A lysine on one strand of the target is the most distinctive residue of this site: the starting antibody meets it with two carboxylates and several backbone hydrogen bonds. The target is a transcription elongation factor, or possibly one domain of it, from unclassified Candidatus Bathyarchaeota.

Target sequence: MGRKRQKVVKIIKKKLPDQYLCPNCGMNTVGIVLHPNEGLARIICSNCSLKQQFPVPENTGPVDAYCIFVDKYYGAQEPPKQ

Starting antibody Fv: VH: EVKLLESGPGLVQPSQTLSLTCTVSGFSLTSYDVSWVRQPPGKGLEWIAAIDIFGNTFYNSALKSRLSINRDTSKSQVFLKMNSLQTEDTAIYFCTRGEPVSDLAYWGPGTMVTVSS VL: DIQMTQSPPSLSASLGDKVTITCQASQDIYEELAWYQQKPGKAPRQLIRYTSKLDLGTPSRFSGSGSGRDFSFSISNVASEDIASYYCLQEYIGDTFGAGTKLEIK

This is the structural model for those sequences.
């Protein structure tokens, strides 16, 4: 409970660098935005404007959020994730 | 205290270029996306362009060849240009701010642009 | 590009009625849909996001539902201040408004 100068700073990353393959347009232009205070992630494709938000577990990283997105995008036909 | 305010020429002639400015306050352009939406008199809303926190641009596909969106983050301004104006481009033009979970959350009052000879 | 078909283009209601407006997307947009109210001479106001999440200050008599391609917006107990045009917006790929629905009160 110590009193540090500034302890709780809500760090909200709006968008990570475009690194991921977009399943809609095929370009490597998907960025992941994490909203840990809301338990959400949102993907944004800077090429085709695909956007989708979805719940993610606590401490989910960008790669895991992207995998959750890909699973949702392909639905019931998606192969099992390892 | 989030505010957006559009400014523009009011009246323009066909074939000219429209230049609009959205001046924002109460937030940084590096933290929130800004979009443009237009509405012809008596008609519906049409989304036309956006610029995200990193400066990536997005355009309505039907208008893309005539549009350019840019910003000056130090002046808190977003700019829209539209080339080759025609009378059907007559509309109220709104700028809007997004939020993490929605694209068009806050709206300016709009500015009327009339394209007429 | 995603097309949004909004129905009806207009409707007339009595005070206290329940009205329902629909939007149909040309492809699956999951839950990435919002609803806007625009009163005459004013800028639009977001009422609902993510299909059914009421924005702060939206009265509880407004509701949204649906998923995939088919979405509904309802006003229970219509009041005179509900005279407006209403628009859906898909946010899944780009942004596309429905054509709008004008609500009049008899």
């Amino acid at each position: 409970m110590g009193r540090k100068r500034q302890k709780v700073v809500k760090i909200i990353k709006k968008k990570l660098p475009d690194q991921y393959l977009c399943p809609n347009c095929g370009m490597n232009t998907v960025g992941i935005v994490l909203h840990p205070n809301e338990g959400l992630a949102r993907i944004i494709c800077s090429n085709c404007s695909l956007k989708q938000q979805f719940p993610v577990p606590e401490n989910t990283g960008p790669v895991d959020a992207y995998c959750i997105f890909v699973d949702k995008y392909y639905g019931a036909q998606e192969p099992p994730k390892q | 205290e989030v505010k957006l305010l559009e400014s523009g020429p009011g009246l323009v002639q066909p074939s000219q270029t429209l230049s609009l400015t959205c001046t924002v306050s109460g937030f940084s352009l590096t933290s929130y996306d800004v979009s443009w939406v237009r509405q012809p008199p008596g008609k519906g809303l049409e989304w036309i362009a956006a610029i995200d926190i990193f400066g990536n641009t997005f355009y309505n596909s039907a208008l893309k060849s005539r549009l350019s969106i840019n910003r000056d983050t130090s002046k808190s301004q977003v700019f829209l240009k539209m080339n080759s104006l025609q009378t059907e481009d007559t509309a109220i033009y709104f700028c809007t701010r997004g939020e993490p979970v929605s694209d068009l959350a806050y709206w300016g009052p709009g500015t009327m642009v009339t394209v007429s000879s | 590009d995603i097309q949004m078909t909004q129905s009806p283009p207009s409707l007339s209601a009595s005070l206290g009625d329940k009205v329902t407006i629909t939007c149909q997307a040309s492809q699956d947009i999951y839950e990435e849909l919002a609803w806007y109210q625009q009163k005459p001479g004013k800028a639009p106001r977001q009422l609902i996001r993510y299909t059914s999440k009421l924005d702060l200050g939206t009265p509880s008599r407004f509701s949204g539902s649906g998923s995939g391609r088919d979405f509904s917006f309802s006003i229970s107990n219509v009041a005179s201040e509900d005279i407006a045009s209403y628009y859906c917006l898909q946010e899944y790929i780009g942004d596309t408004f429905g054509a709008g629905t004008k609500l009049e009160i008899k």

All structures and changes in binding here are computed predictions, and none has been checked by measurement. H: and L: mark the antibody's heavy and light chains, each numbered sequentially, and residues without a prefix belong to the target.

That lysine is Lys51, which forms salt bridges with H:Asp103 and L:Asp95. CDR-L3 runs alongside it, hydrogen bonding to the backbone of Ser49 and Lys51, while CDR-H3 reaches His35, Arg42 and Gln53. Each variant is built on the incumbent, the best design so far, and compared with it.

The first variant combines H:Phe54→Gln, H:Phe58→Arg and L:Tyr92→Ile, and it scores far below the starting design. H:Phe54 in CDR-H2 has no steady contact, but nearby H:Phe58 rests on Ser46 and Ser49. L:Tyr92 in CDR-L3 lies against Leu50 and Gln52 and pairs its backbone with that of Lys51. The variant has no reliable pose, and losing either contacting ring could be responsible.

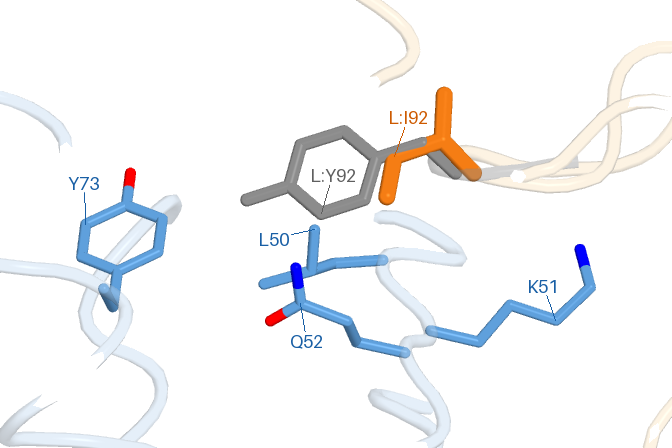
L:Tyr92→Ile beside Leu50, Lys51 and Gln52, with the old side chain in gray, the new one in orange and target residues in blue. In every panel, a dashed line is a polar contact in that particular model; the text goes by what most predictions agree on, which may be fewer bonds.

H:Ser31→Ala with L:Tyr92→Ala is computed to be strongly unfavorable. Again the complex cannot be modelled with confidence. H:Ser31 in CDR-H1 makes no lasting contact, so suspicion falls on position 92, where a methyl group could cover little of Leu50.

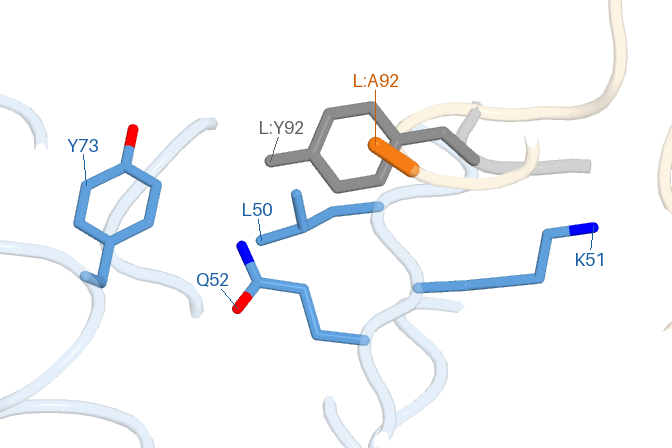
L:Tyr92→Ala near Leu50, Lys51 and Gln52.

Pairing H:Ser31→Ala with L:Tyr92→Gly also scores below the incumbent, though by less. Glycine removes the side chain and loosens a backbone that pairs with Lys51. With no dependable pose, the contacts cannot explain why it fares better than alanine.

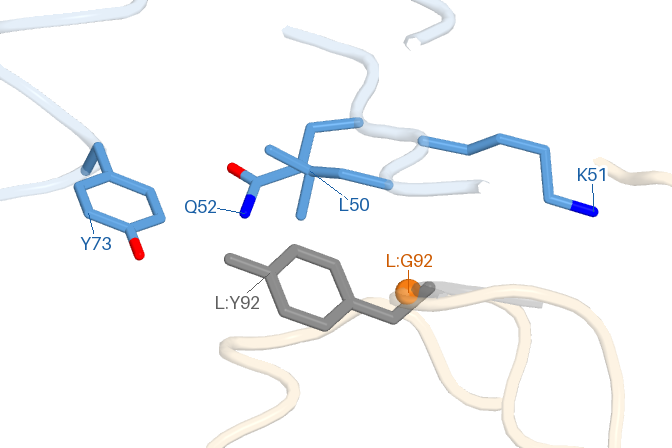
L:Tyr92→Gly next to Leu50, Lys51 and Gln52.

H:Thr30→Ile, H:Val101→Phe and L:Glu32→Gln together are computed to be favorable, and this variant becomes the incumbent. In CDR-H3, H:Phe101 keeps valine's packing and backbone hydrogen bond with Gln53 and also reaches Leu40. In CDR-L1, L:Gln32 trades glutamate's hydrogen bonds to Gln53 for one to the Lys51 backbone, and leans on Gln52. H:Ile30, like the threonine, has no steady contact, and H:Asp103 loses its salt bridge to Arg42. Added nonpolar contact at Leu40 is a plausible benefit, but no mutation is isolated.

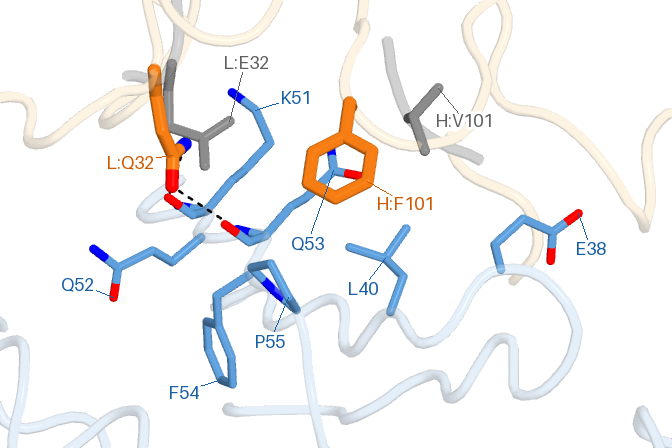
H:Val101→Phe and L:Glu32→Gln with Leu40, Lys51, Gln52 and Gln53.

Next come H:Pro100→Val and L:Ile93→Leu, which score below the new incumbent. H:Pro100 in CDR-H3 sits against His35 and Leu40, whereas valine holds neither. In CDR-L3, L:Leu93 keeps isoleucine's contact with Leu50 and adds Cys48. The pose shifts, breaking the H:Phe101 contact with Leu40, the H:Asp103 salt bridge to Lys51 and a hydrogen bond from L:Tyr30 to the Tyr73 backbone. Proline's rigid ring may be holding CDR-H3 in shape.

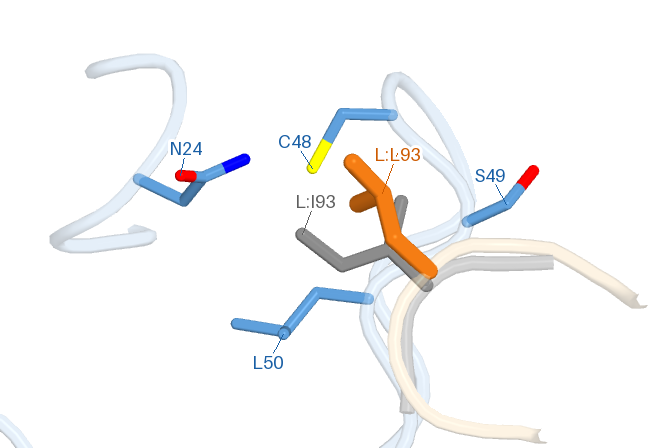
L:Ile93→Leu alongside Cys48, Ser49 and Leu50.

The combination of H:Asp33→Glu, H:Ile53→Val and L:Glu91→Met is computed to be highly unfavorable. In CDR-H1, H:Glu33 preserves aspartate's salt bridge to Arg42, and H:Val53 in CDR-H2 grazes Val33 as isoleucine does. L:Met91 in CDR-L3 loses the backbone hydrogen bond to Lys51. L:Tyr30 lets go of Tyr73 and L:Gln32 of Gln52, although H:Asp103 regains Arg42 and a little packing appears elsewhere. Removing an acid near Lys51 may hurt, but these mixed changes do not fully explain so large a drop.

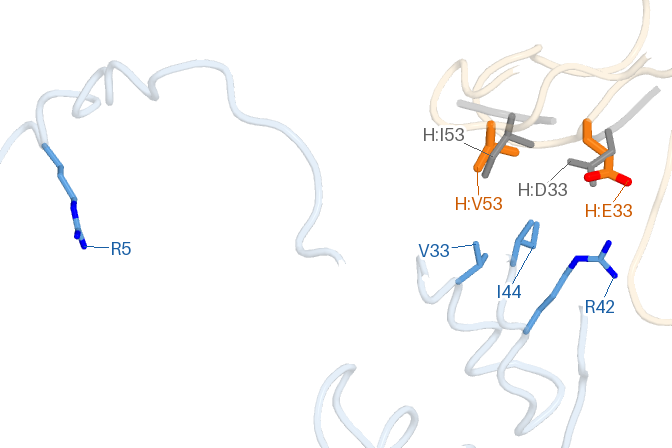
H:Asp33→Glu and H:Ile53→Val near Val33, Arg42 and Ile44.

With H:Pro100→Ile and L:Ile93→Tyr, the design scores far below the incumbent. No trustworthy pose emerges. Another branched residue replaces the proline that touches His35 and Leu40, while a bulky ring replaces the compact side chain on Leu50. Either could disturb the fit.

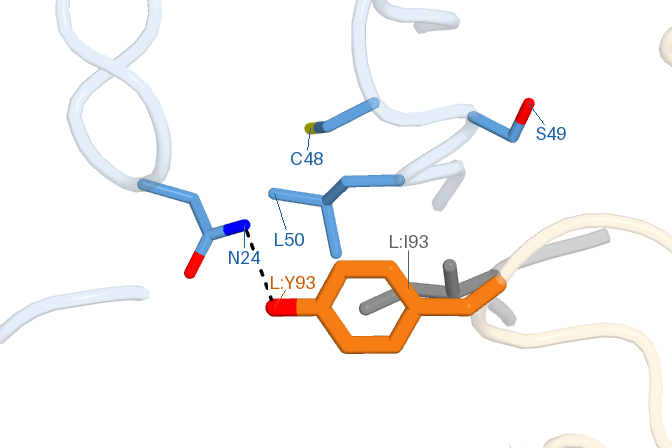
L:Ile93→Tyr beside Asn24, Cys48 and Leu50.

H:Asp52→Thr, H:Phe101→Pro and L:Tyr92→Leu are computed to be very unfavorable as a set. Their placement on the target is uncertain. H:Asp52 in CDR-H2 only brushes Ile44, so the other two positions have more to lose. Proline lacks an amide hydrogen and could distort the backbone that bonds to Gln53, and leucine cannot reproduce tyrosine's flat face against Leu50 and Gln52.

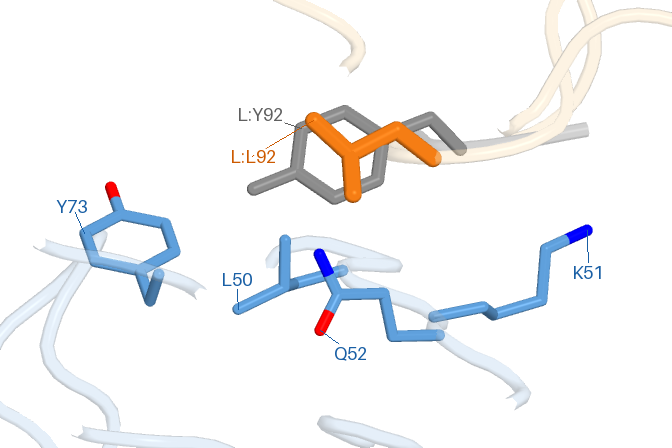
L:Tyr92→Leu with Leu50, Lys51 and Gln52.

A variant carrying H:Ile53→Trp and L:Tyr50→Gln scores far lower than the incumbent. It too lacks a credible pose. Tryptophan adds considerable bulk where isoleucine just reaches Val33. L:Tyr50 in CDR-L2 hydrogen bonds to the Gln53 backbone, which a shorter, more flexible glutamine may fail to do.

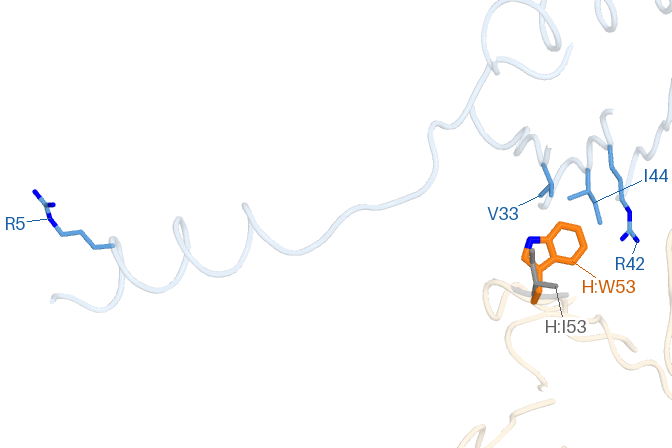
H:Ile53→Trp near Val33, Arg42 and Ile44.

For H:Asn56→Leu plus L:Ile93→Asn, the computed effect is strongly unfavorable. The new contacts cannot be assigned reliably. H:Asn56 in CDR-H2 lies against polar Ser46 and L:Ile93 against nonpolar Leu50, so each mutation plausibly gives its partner the less suitable chemistry.

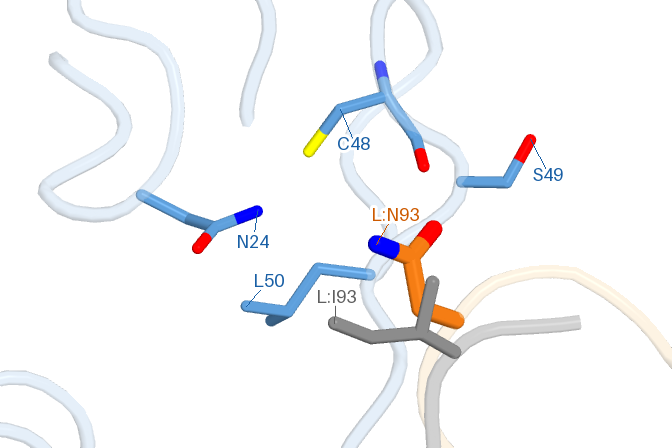
L:Ile93→Asn by Cys48, Ser49 and Leu50.

Combining H:Phe101→Thr, L:Tyr92→Phe and L:Ile93→Tyr scores far below the incumbent. The pose is again unresolved. Threonine is probably too short for Leu40, and both CDR-L3 side chains on Leu50 change at once. L:Phe92 keeps the ring, but in this company it cannot tell us whether tyrosine's hydroxyl matters.

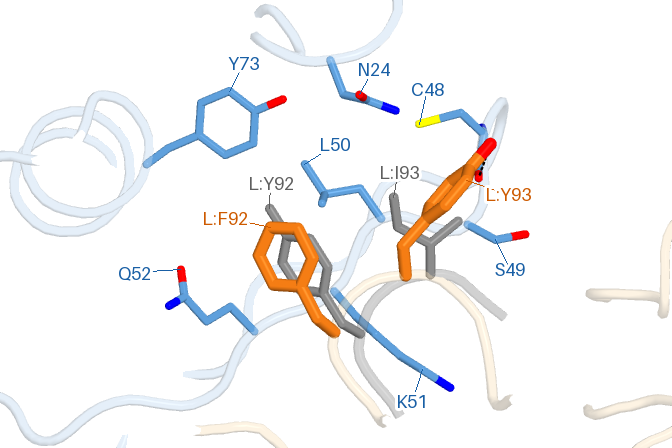
L:Tyr92→Phe and L:Ile93→Tyr around Leu50, Lys51 and Gln52.

H:Phe101→Thr with L:Gln32→Glu and L:Ile93→Arg is computed to be unfavorable by a wide margin. No convincing complex is modelled. Glutamate merely restores the starting residue in place of the glutamine on Lys51 and Gln52. The likelier costs are the small polar residue facing Leu40 and the positive charge beside Leu50.

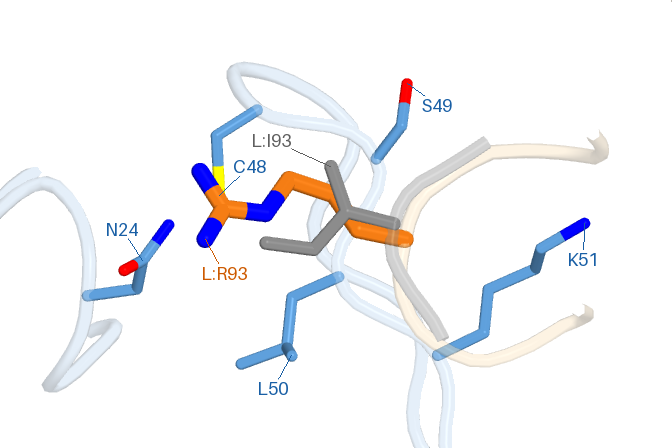
L:Ile93→Arg near Cys48, Leu50 and Lys51.

The pair H:Asp33→Tyr and L:Gln32→Ala scores far beneath the incumbent. There is no firm pose to inspect, but tyrosine cannot replace aspartate's salt bridge to Arg42. Alanine also lacks the amide and the reach that L:Gln32 uses on the Lys51 backbone and Gln52.

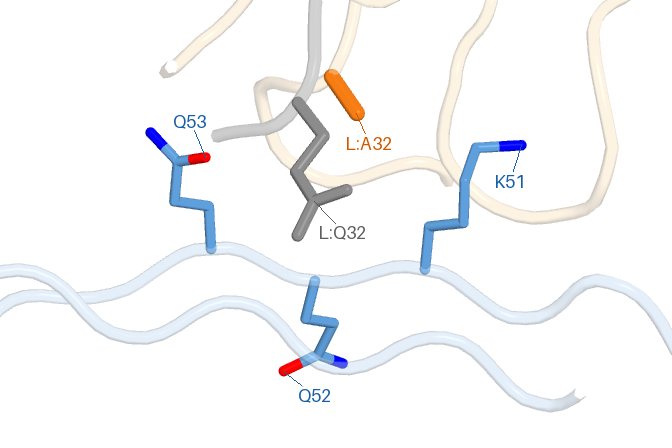
L:Gln32→Ala facing Lys51, Gln52 and Gln53.

H:Phe101→Leu with L:Ile93→Leu scores above the incumbent and replaces it. H:Leu101 retains the packing on Leu40 and Gln53 and the backbone hydrogen bond, so that position does not appear to need a ring. L:Leu93 again spans Cys48 and Leu50. H:Asp103 recovers its salt bridge to Arg42, and the H:Ile53 backbone gains a hydrogen bond to Lys14. Since L:Leu93 fits here, the earlier setback with it more likely came from H:Pro100→Val.

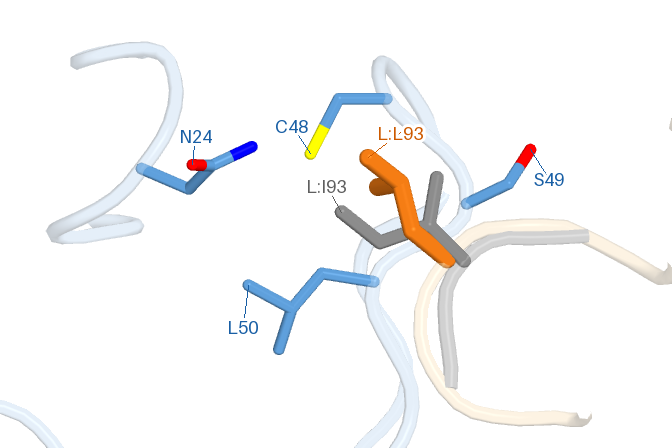
L:Ile93→Leu with Asn24, Cys48 and Leu50.

Together, H:Asp33→Gln and H:Asn56→Ser are computed to be strongly unfavorable. H:Gln33 still hydrogen bonds to Arg42, but the charge pairing is gone, and the shorter H:Ser56 hardly reaches Ser46. H:Ile53 settles on Val33 and loses its bond to Lys14. The lost salt bridge is a reasonable suspect, although the earlier H:Glu33 variant shows that keeping it is no guarantee.

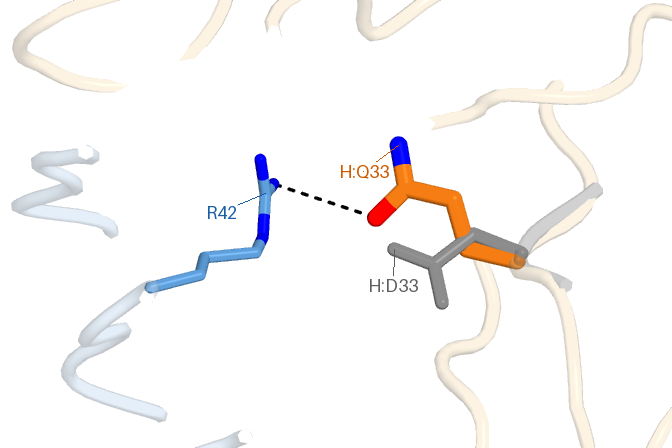
H:Asp33→Gln opposite Arg42.

L:Leu93→Val with L:Gly94→Tyr scores far below the incumbent. The model no longer places the antibody confidently. L:Gly94 in CDR-L3 uses its backbone to hydrogen bond with both Ser49 and Lys51, and such a close approach may leave no room for a large side chain. Valine also has less reach toward Cys48 and Leu50.

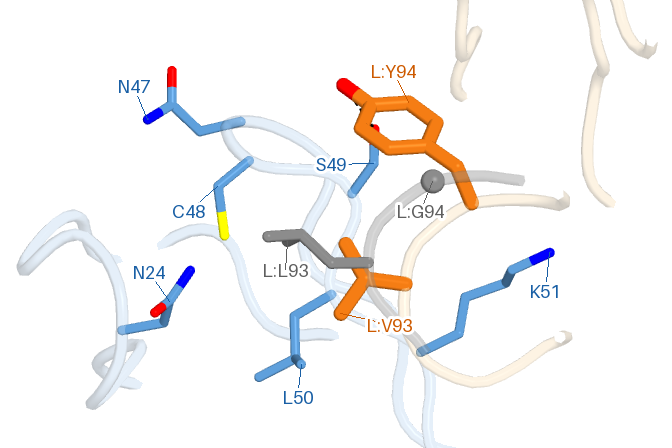
L:Leu93→Val and L:Gly94→Tyr along Cys48, Ser49, Leu50 and Lys51.

H:Ser31→Asp and L:Tyr30→Phe are computed to be favorable, giving a new incumbent. Neither residue at H:31 contacts the target steadily. L:Tyr30 in CDR-L1 by now only skims Gln52, Lys72 and Tyr73, whereas phenylalanine packs against Gln52 and the helix residues Lys72 and Ala76. L:Asp28 also meets Ala76. These gains come despite losing the contacts of H:Ile53 with Lys14, H:Pro100 with His35 and H:Asp103 with Arg42. Dropping the hydroxyl may let the ring sit closer, though the added negative charge could also suit this lysine-rich target.

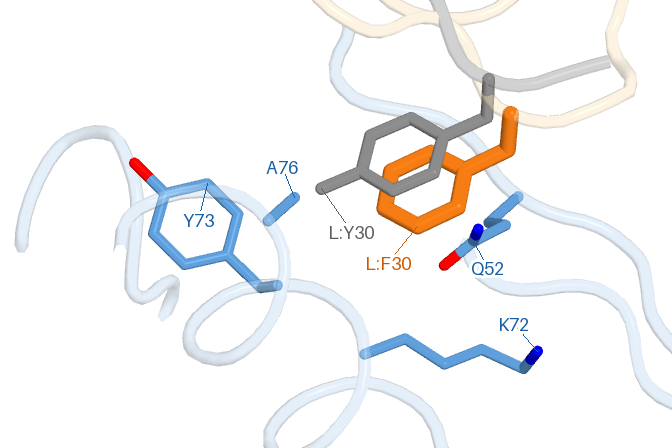
L:Tyr30→Phe among Gln52, Lys72, Tyr73 and Ala76.

Introducing H:Phe54→Arg, H:Asn56→Ser and H:Asp103→Gln yields a variant that scores below the incumbent. H:Phe54 now rests on Pro17 and Val33, and arginine gives up that nonpolar patch for a glancing touch on Gly31. H:Ser56 again has little contact with Ser46. H:Gln103 lies against Lys51 but cannot form aspartate's salt bridge. New packing of H:Ile53 on Val33 apparently does not make up for these losses.

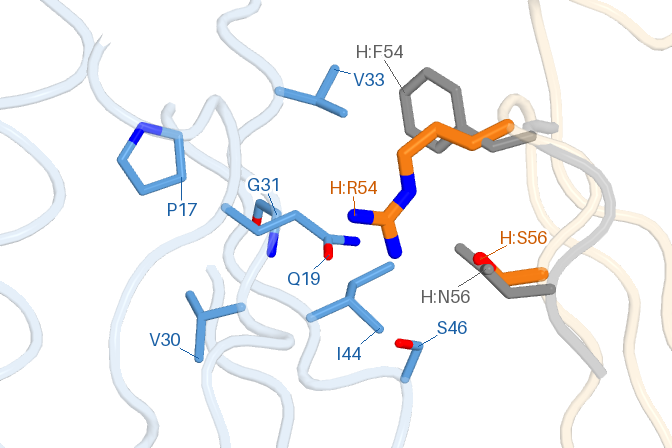
H:Phe54→Arg and H:Asn56→Ser near Pro17, Gly31, Val33 and Ser46.

The best design overall is therefore the incumbent that gained H:Asp31 and L:Phe30. It scores far above the start and has a confidently predicted interface. In total it carries H:Thr30→Ile, H:Ser31→Asp, H:Val101→Leu, L:Tyr30→Phe, L:Glu32→Gln and L:Ile93→Leu.

Final Fv: VH: EVKLLESGPGLVQPSQTLSLTCTVSGFSLIDYDVSWVRQPPGKGLEWIAAIDIFGNTFYNSALKSRLSINRDTSKSQVFLKMNSLQTEDTAIYFCTRGEPLSDLAYWGPGTMVTVSS VL: DIQMTQSPPSLSASLGDKVTITCQASQDIFEQLAWYQQKPGKAPRQLIRYTSKLDLGTPSRFSGSGSGRDFSFSISNVASEDIASYYCLQEYLGDTFGAGTKLEIK

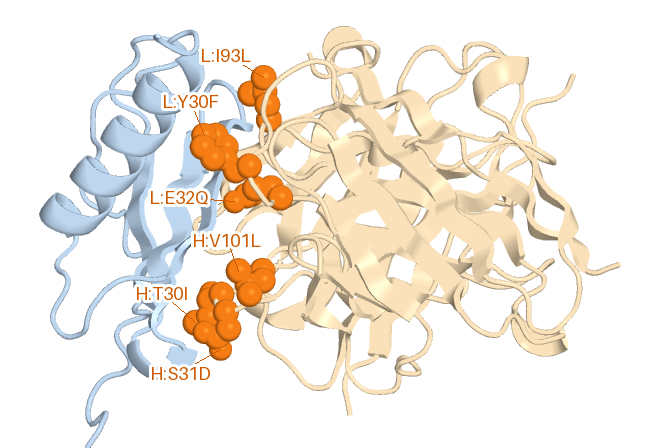
The final complex, with the target in pale blue, the antibody in pale orange and side chains that differ from the start as orange spheres.

Because the mutations came in groups, what this target wants is partly inferred. The predictions favor a CDR-L3 that hydrogen bonds through its backbone to Ser49 and Lys51, with L:Gly94 intact and L:Tyr92 and L:Leu93 covering Leu50. They favor acids at the basic residues: H:Asp103 and L:Asp95 for Lys51, with L:Glu91 alongside, and H:Asp33 for Arg42.

Around that core, the favored side chains are mostly hydrophobic: H:Leu101 on Leu40 and Gln53, L:Phe30 on Gln52 and the helix, H:Phe54 on Pro17 and Val33, and H:Phe58 on Ile44, Ser46 and Ser49. L:Gln32 and L:Tyr50 supply hydrogen bonds to the Gln53 backbone, and H:Asn56 rests on Ser46. The computed results argue against replacing L:Tyr92 or H:Pro100, neutralizing the salt-bridging acids, putting threonine or proline at H:101, placing polar or aromatic residues at L:93, and adding bulk at L:94.